# Mutating a nanobody against a BON domain protein

The target is a BON domain-containing protein from Streptomyces atratus: MHRSALLNAPIRDDAGIREEIESRILAEHFPSARNTIEVTVRNGVVNVSGRIAEADVPRLLAAVEAIDDVTEVVDHLNTVTG

The starting binder is a nanobody: QVQLVETGGGLVQAGGSLRLSCAASGSTSSIDLMGWFRQAPGKEREFVATIWEKRGYIYYADSVKGRFTISRDNGKNMVYLQMHSLKPEDTAIYYCAALDVRYYRRLRMEWYWGQGTQVTVSS

Predicted complex (target, then binder):
């Protein structure tokens, strides 16, 4: 049986992924960094940039990776000593 | 409950090498992120390196990039930190750490910690 080239699985679009990161990850778990972090998302690839305490980097990146529709995370963070 | 046990600490001369090991036991099936932090006297605990099980992603603190290597057994509960070119500034208690990040919406994202192993680098 042939299906169209794109069978839409329920996936979150790029804007939805960005909003999840900003509202459920940054605001809830990294409030001191949420105004210094920039997030862009394209085709499930998340670019994270801006300033954050070095100690917070692994939790942030792992939480972003845990989002179901994220395929890759690109780390361009500038760390500051906590 | 997760238990983390570090081994491999010790005294080493500047420029030397050490390999730390961490064994995780208990309810480890939900542990996604493992790694190492360290705490020098009078300082706050700082991130050293982590490895994310799902995709094998590795993250290093800038202060150790190129000198330290984190690794793990294939899906096992063993994480290693190979340290080269050690400096007196690396002197600290090194802690193994583990985190379950899959439930960030329902968990507080708090680290599990080992008891620590002392690394002392003399000049």

Numbering is sequential along each chain, rather than by an antibody scheme. Every structure, gain, loss and tie here is computed, not measured.

The starting site is largely helical. The nanobody's L33, F47 and T50 gather around target P58, while CDR2 lies against target L61, A62 and E65. CDR3 reaches from target R59 across to E20, R24 and H29.

## 1. L99→F and R105→K

These CDR3 mutations leave predicted binding essentially unchanged and are dropped. F99 still touches target R59 and adds A62, while K105 forms a salt bridge with target D68 instead of E20. Binder Y104 loses its hydrogen bonds, so gains and losses may cancel.

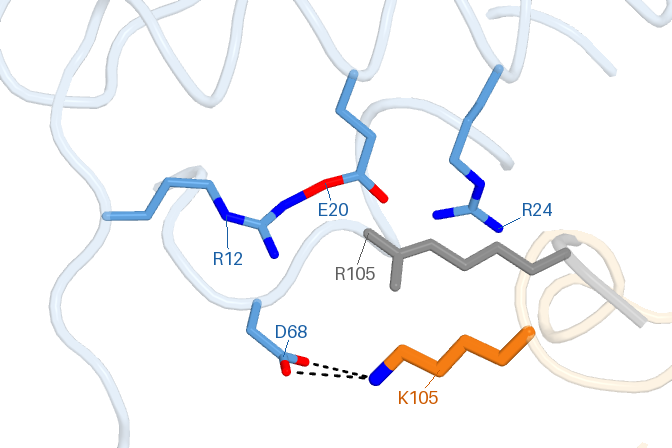
R105→K near target E20, R24 and D68, with the old side chain gray, the new one orange and target residues blue. Dashes in these pictures mark polar contacts in a single prediction; the discussion ignores those that don't recur across predictions.

## 2. Y57→F, Y59→D and Y104→F

The trio comes out behind in the prediction and is discarded. Binder Y57 and Y59 had rested on target E65 and L61, and Y104 had hydrogen-bonded to target E20. Losing a ring and hydroxyl groups could matter, but the mutant cannot be placed reliably enough to tell.

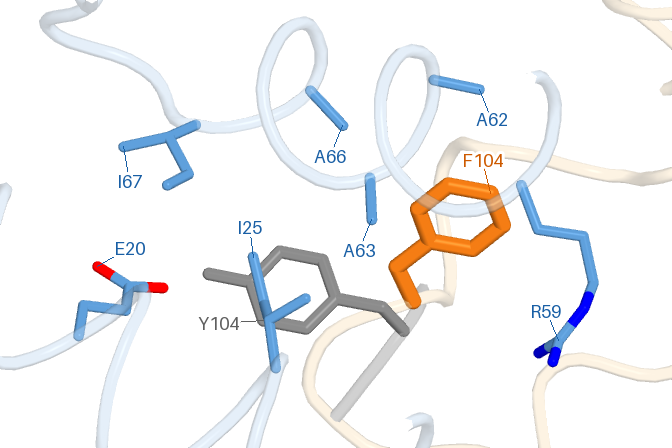
Y104→F with target E20, I25, A66 and I67.

## 3. L33→Y, R102→I and L107→P

Predicted binding is reduced, so the starting design stays. Binder L33, in CDR1, had sat against target P58, whereas R102 and L107 only grazed the target. Tyrosine might crowd P58, or proline distort CDR3, but there is no dependable pose to check.

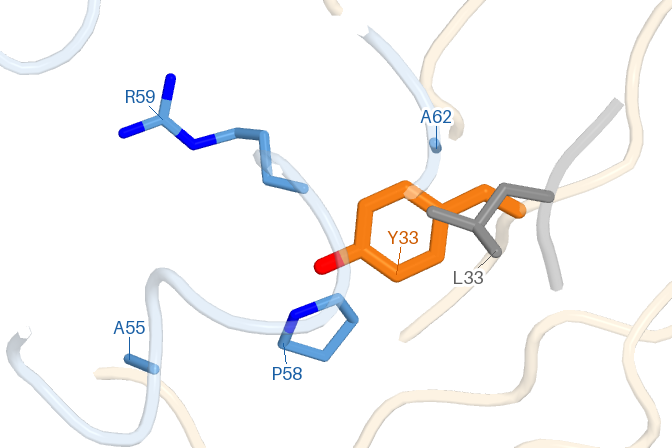
L33→Y with target A55, P58, R59 and A62.

## 4. K54→R, R55→S and Y57→K

The modelled interaction gets stronger, and this CDR2 variant becomes the current lead. Where tyrosine simply leaned on target E65, K57 forms a salt bridge, suggesting that complementary charge helps. Neither R54 nor S55 holds a lasting contact. The pose also moves, so no single mutation can take the credit.

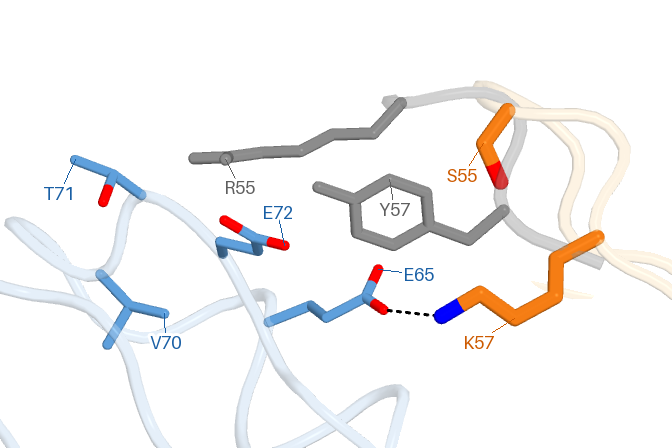
Y57→K and R55→S with target E65, V70, T71 and E72.

## 5. W52→T and S55→F

This CDR2 pair brings a large predicted gain and becomes the current lead. Tryptophan had touched target A62; the smaller T52 hydrogen-bonds to target E65. F55 bonds to E65 through its backbone and spreads over target V70, T71, E72 and V73, which serine left uncovered.

Binder R54 now bonds to the target backbone at I67 and D68. Plausibly, threonine lets the loop settle closer while phenylalanine buries new surface.

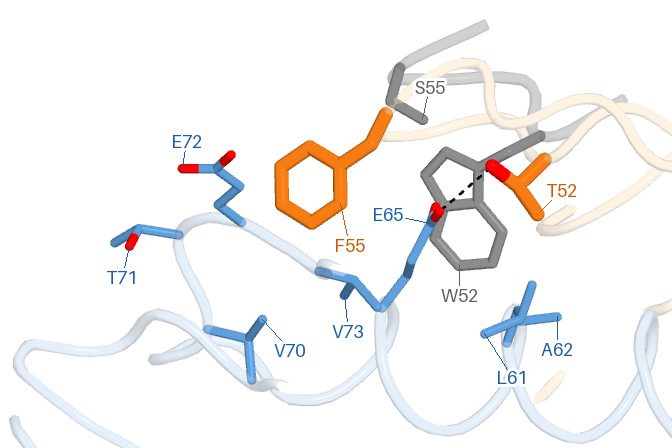
S55→F and W52→T with target A62, E65, V70 and V73, the old binder laid onto the new pose.

## 6. T52→L and Y103→L

A large predicted loss follows, and both are rejected. L52 touches target A62 and E65, but its side chain cannot hydrogen-bond. In CDR3, L103 gives up tyrosine's contacts with target E20, I25, A66 and I67. The pose shifts and binder F55 loses much of its hold, suggesting that CDR2 has been unseated.

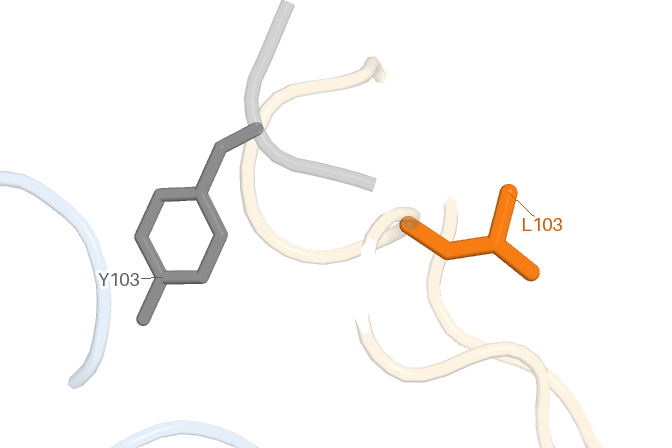
Y103→L, with the old binder laid onto the new pose and no target residue near enough to draw.

## 7. R54→K and K57→S

Predicted binding stays about level, and the current lead stands. K54 keeps most of arginine's bonds to the target backbone, missing D68. S57 gives up lysine's contacts with target V73 and D75 but hydrogen-bonds to E65. The lost salt bridge to D75 therefore seems dispensable.

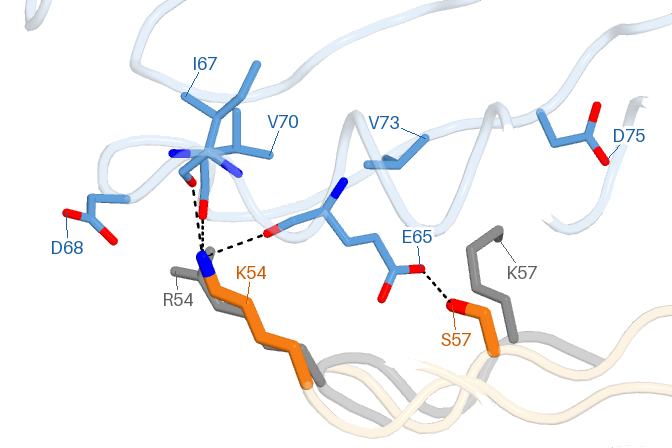
R54→K and K57→S with target E65, I67, D68, V70, V73 and D75.

## 8. S29→P and G56→L

The prediction hardly moves, and neither is kept. Binder position 29, in CDR1, has no persistent target contact before or after, and L56, in CDR2, only brushes target E65. Both probably sit too far out to matter.

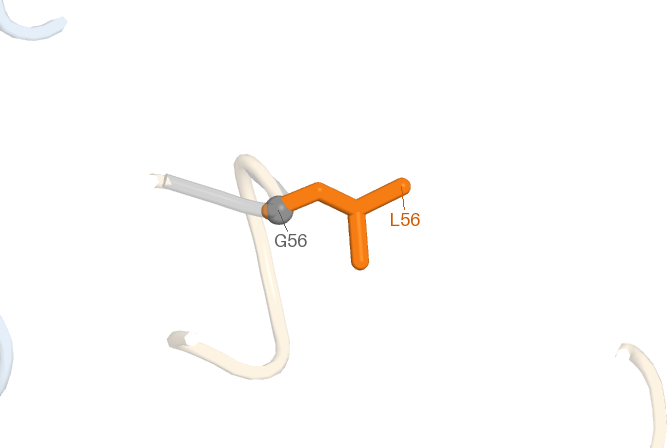
G56→L, with no target residue near enough to draw.

## 9. D32→W, F55→Y and L107→F

Together these are expected to hurt, and they are set aside. W32 gains packing against target E65 and A66, and F107 against R24 and A63. Y55 hydrogen-bonds to the target backbone at V70 and T71 but loses phenylalanine's broad packing along V70 to V73. That may be a poor trade, although the other larger rings could also contribute.

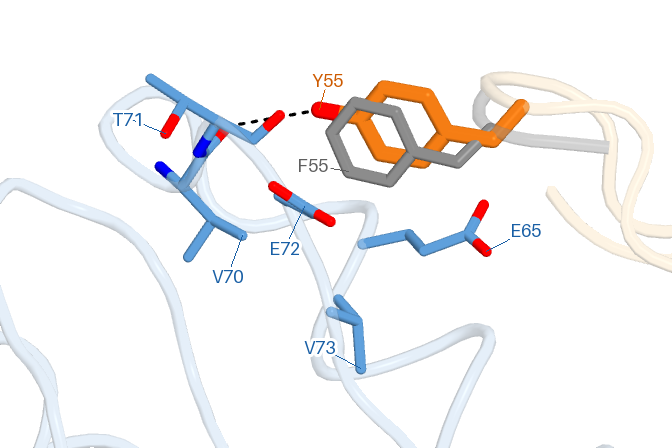
F55→Y with target E65, V70, T71, E72 and V73.

## 10. T52→R and R106→W

The modelled interaction gets weaker, so the current lead remains. R52 replaces threonine's hydrogen bond with a salt bridge to target E65, but the pose moves and binder R54 loses bonds to the target backbone. Position 106 goes from marginal contact to nothing steady. Like leucine and tryptophan, arginine may be too large at 52.

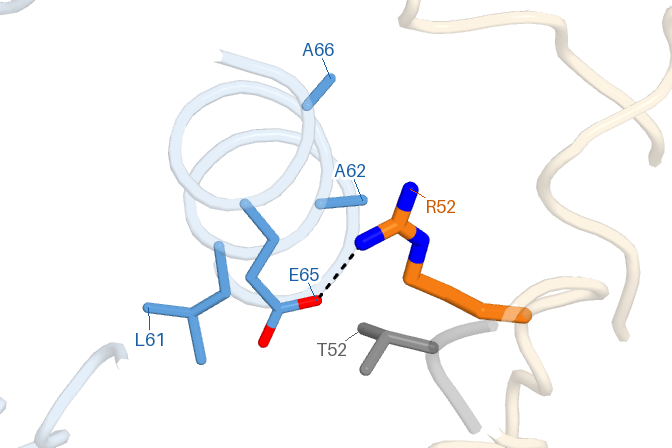
T52→R with target L61, A62, E65 and A66.

## 11. K57→F and Y104→G

This pair roughly ties in the prediction and is not adopted. F57 trades lysine's polar bonds for packing on target L61, V73 and D75. Binder Y104 no longer has a steady contact in the current lead, which may explain why its ring can go. G104 makes a backbone hydrogen bond to target R24.

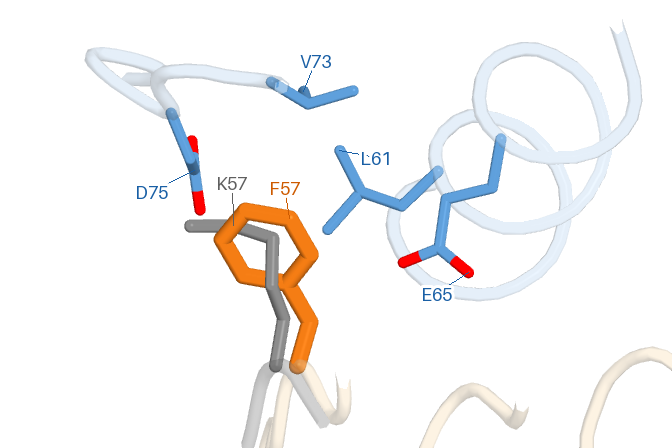
K57→F with target L61, E65, V73 and D75.

## 12. K57→F and Y103→L

Predicted binding is about the same, leaving the current lead in place. F57 packs as in trial 11. L103 loses tyrosine's contacts with target E20, I25 and A63, but keeps A66 and I67 and bonds through its backbone to R24. Since leucine is tolerated here, T52→L is the likelier cause of the loss in trial 6.

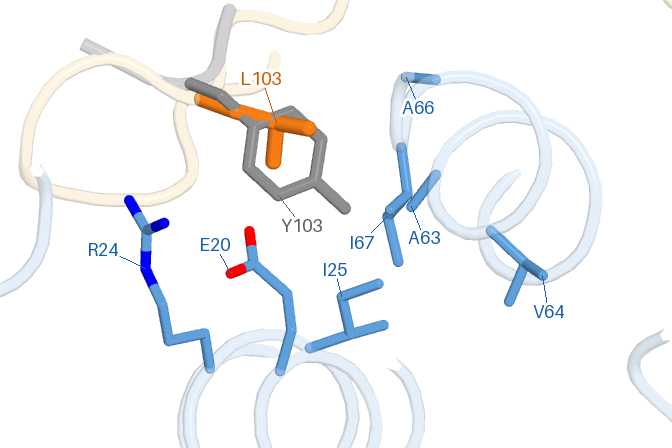
Y103→L with target E20, R24, I25, A66 and I67.

## 13. F55→S, Y103→N and L107→F

This set falls behind in the prediction and is dropped. S55 hydrogen-bonds to target E65 but leaves V70 to V73 uncovered. N103 loses steady contact, F107 only skims target H29, and the pose shifts. Losing hydrophobic packing in both CDR2 and CDR3 is a plausible cause.

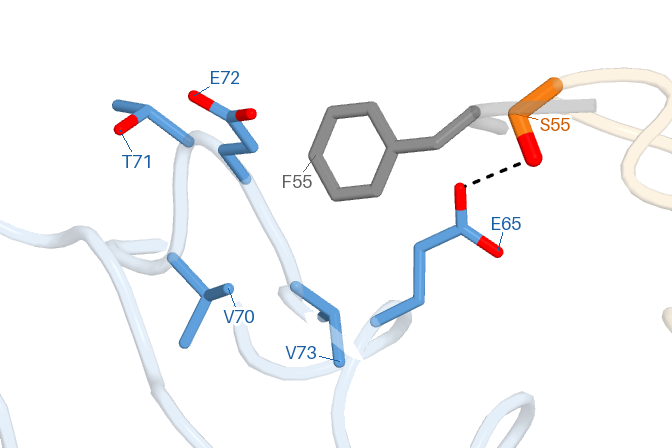
F55→S with target E65, V70, T71, E72 and V73.

## 14. D32→N, K57→F and Y103→L

No clear predicted change results, and the set is not kept. N32, in CDR1, touches target A62 more firmly than aspartate did, while binder L33 loses that contact. F57 again covers target L61, V73 and D75, and L103 holds A66 and I67. Compared with trial 12, asparagine appears to add little.

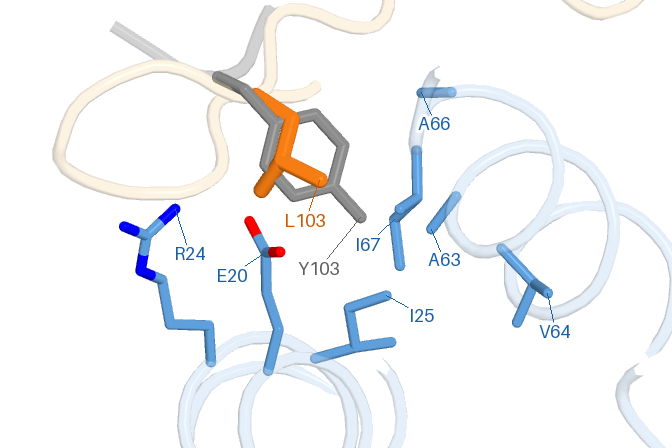
Y103→L with target R24, I25, A63, A66 and I67.

## 15. E53→G and R106→H

These are neutral in the prediction, so the current lead is retained. Binder position 53 only grazes target E65 before and after, as 106 does target R24. Removing charges at the fringe of the interface seems to matter little here.

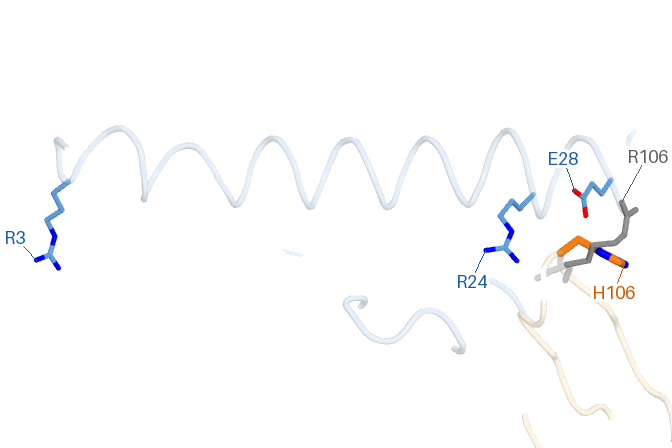
R106→H with target R3, R24 and E28.

## 16. D32→N, Y103→L and R106→P

Predicted binding is improved, making this the current lead. L103 keeps tyrosine's packing on target A66 and I67, and the backbones of L103 and Y104 now bond to target R24. N32 and P106 remain marginal contacts. Unlike trial 14, this design keeps K57 and adds proline, which might stiffen CDR3, but the contacts alone do not explain the gain.

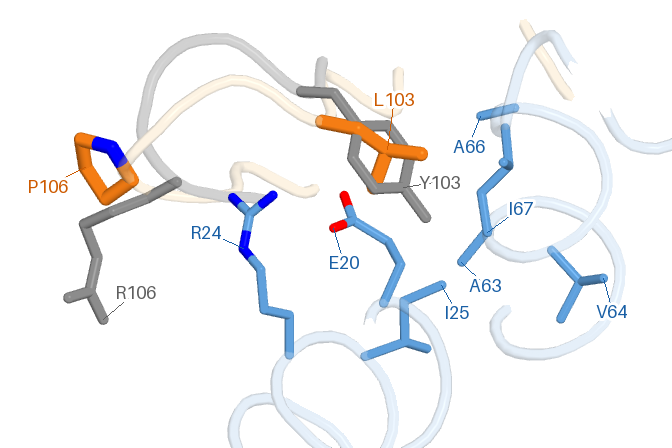
Y103→L and R106→P with target R24, I25, A66 and I67.

## What this target wants

The best design combines trials 4, 5 and 16: QVQLVETGGGLVQAGGSLRLSCAASGSTSSINLMGWFRQAPGKEREFVATITERFGKIYYADSVKGRFTISRDNGKNMVYLQMHSLKPEDTAIYYCAALDVRLYRPLRMEWYWGQGTQVTVSS

It comes out far ahead of the start in the prediction, with moderate confidence in the modelled interface.

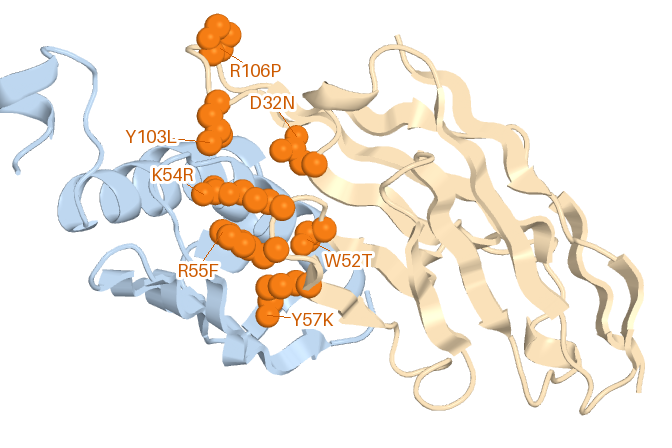
The final complex, with the target pale blue, the binder pale orange and side chains that differ from the start as orange spheres.

The predictions favor a CDR2 fitted around target E65 and the adjoining loop and strand. That means a small hydrogen-bonding threonine at binder position 52, arginine or lysine at 54 to engage the target backbone, and phenylalanine at 55 to cover target V70 to V73. Position 57 is more forgiving, accepting lysine, serine or phenylalanine in that setting.

In CDR3, they favor leucine or tyrosine at 103 against target A66 and I67, with L107 on target I25 and H29. Binder L33, F47 and T50 still cover target P58, and L99, M109 and W111 meet target R59, though most of these were never varied.

The predictions argue against larger side chains at 52, serine or tyrosine at 55, asparagine at 103 and phenylalanine at 107. Each was tried alongside other mutations, so these warnings are inferences.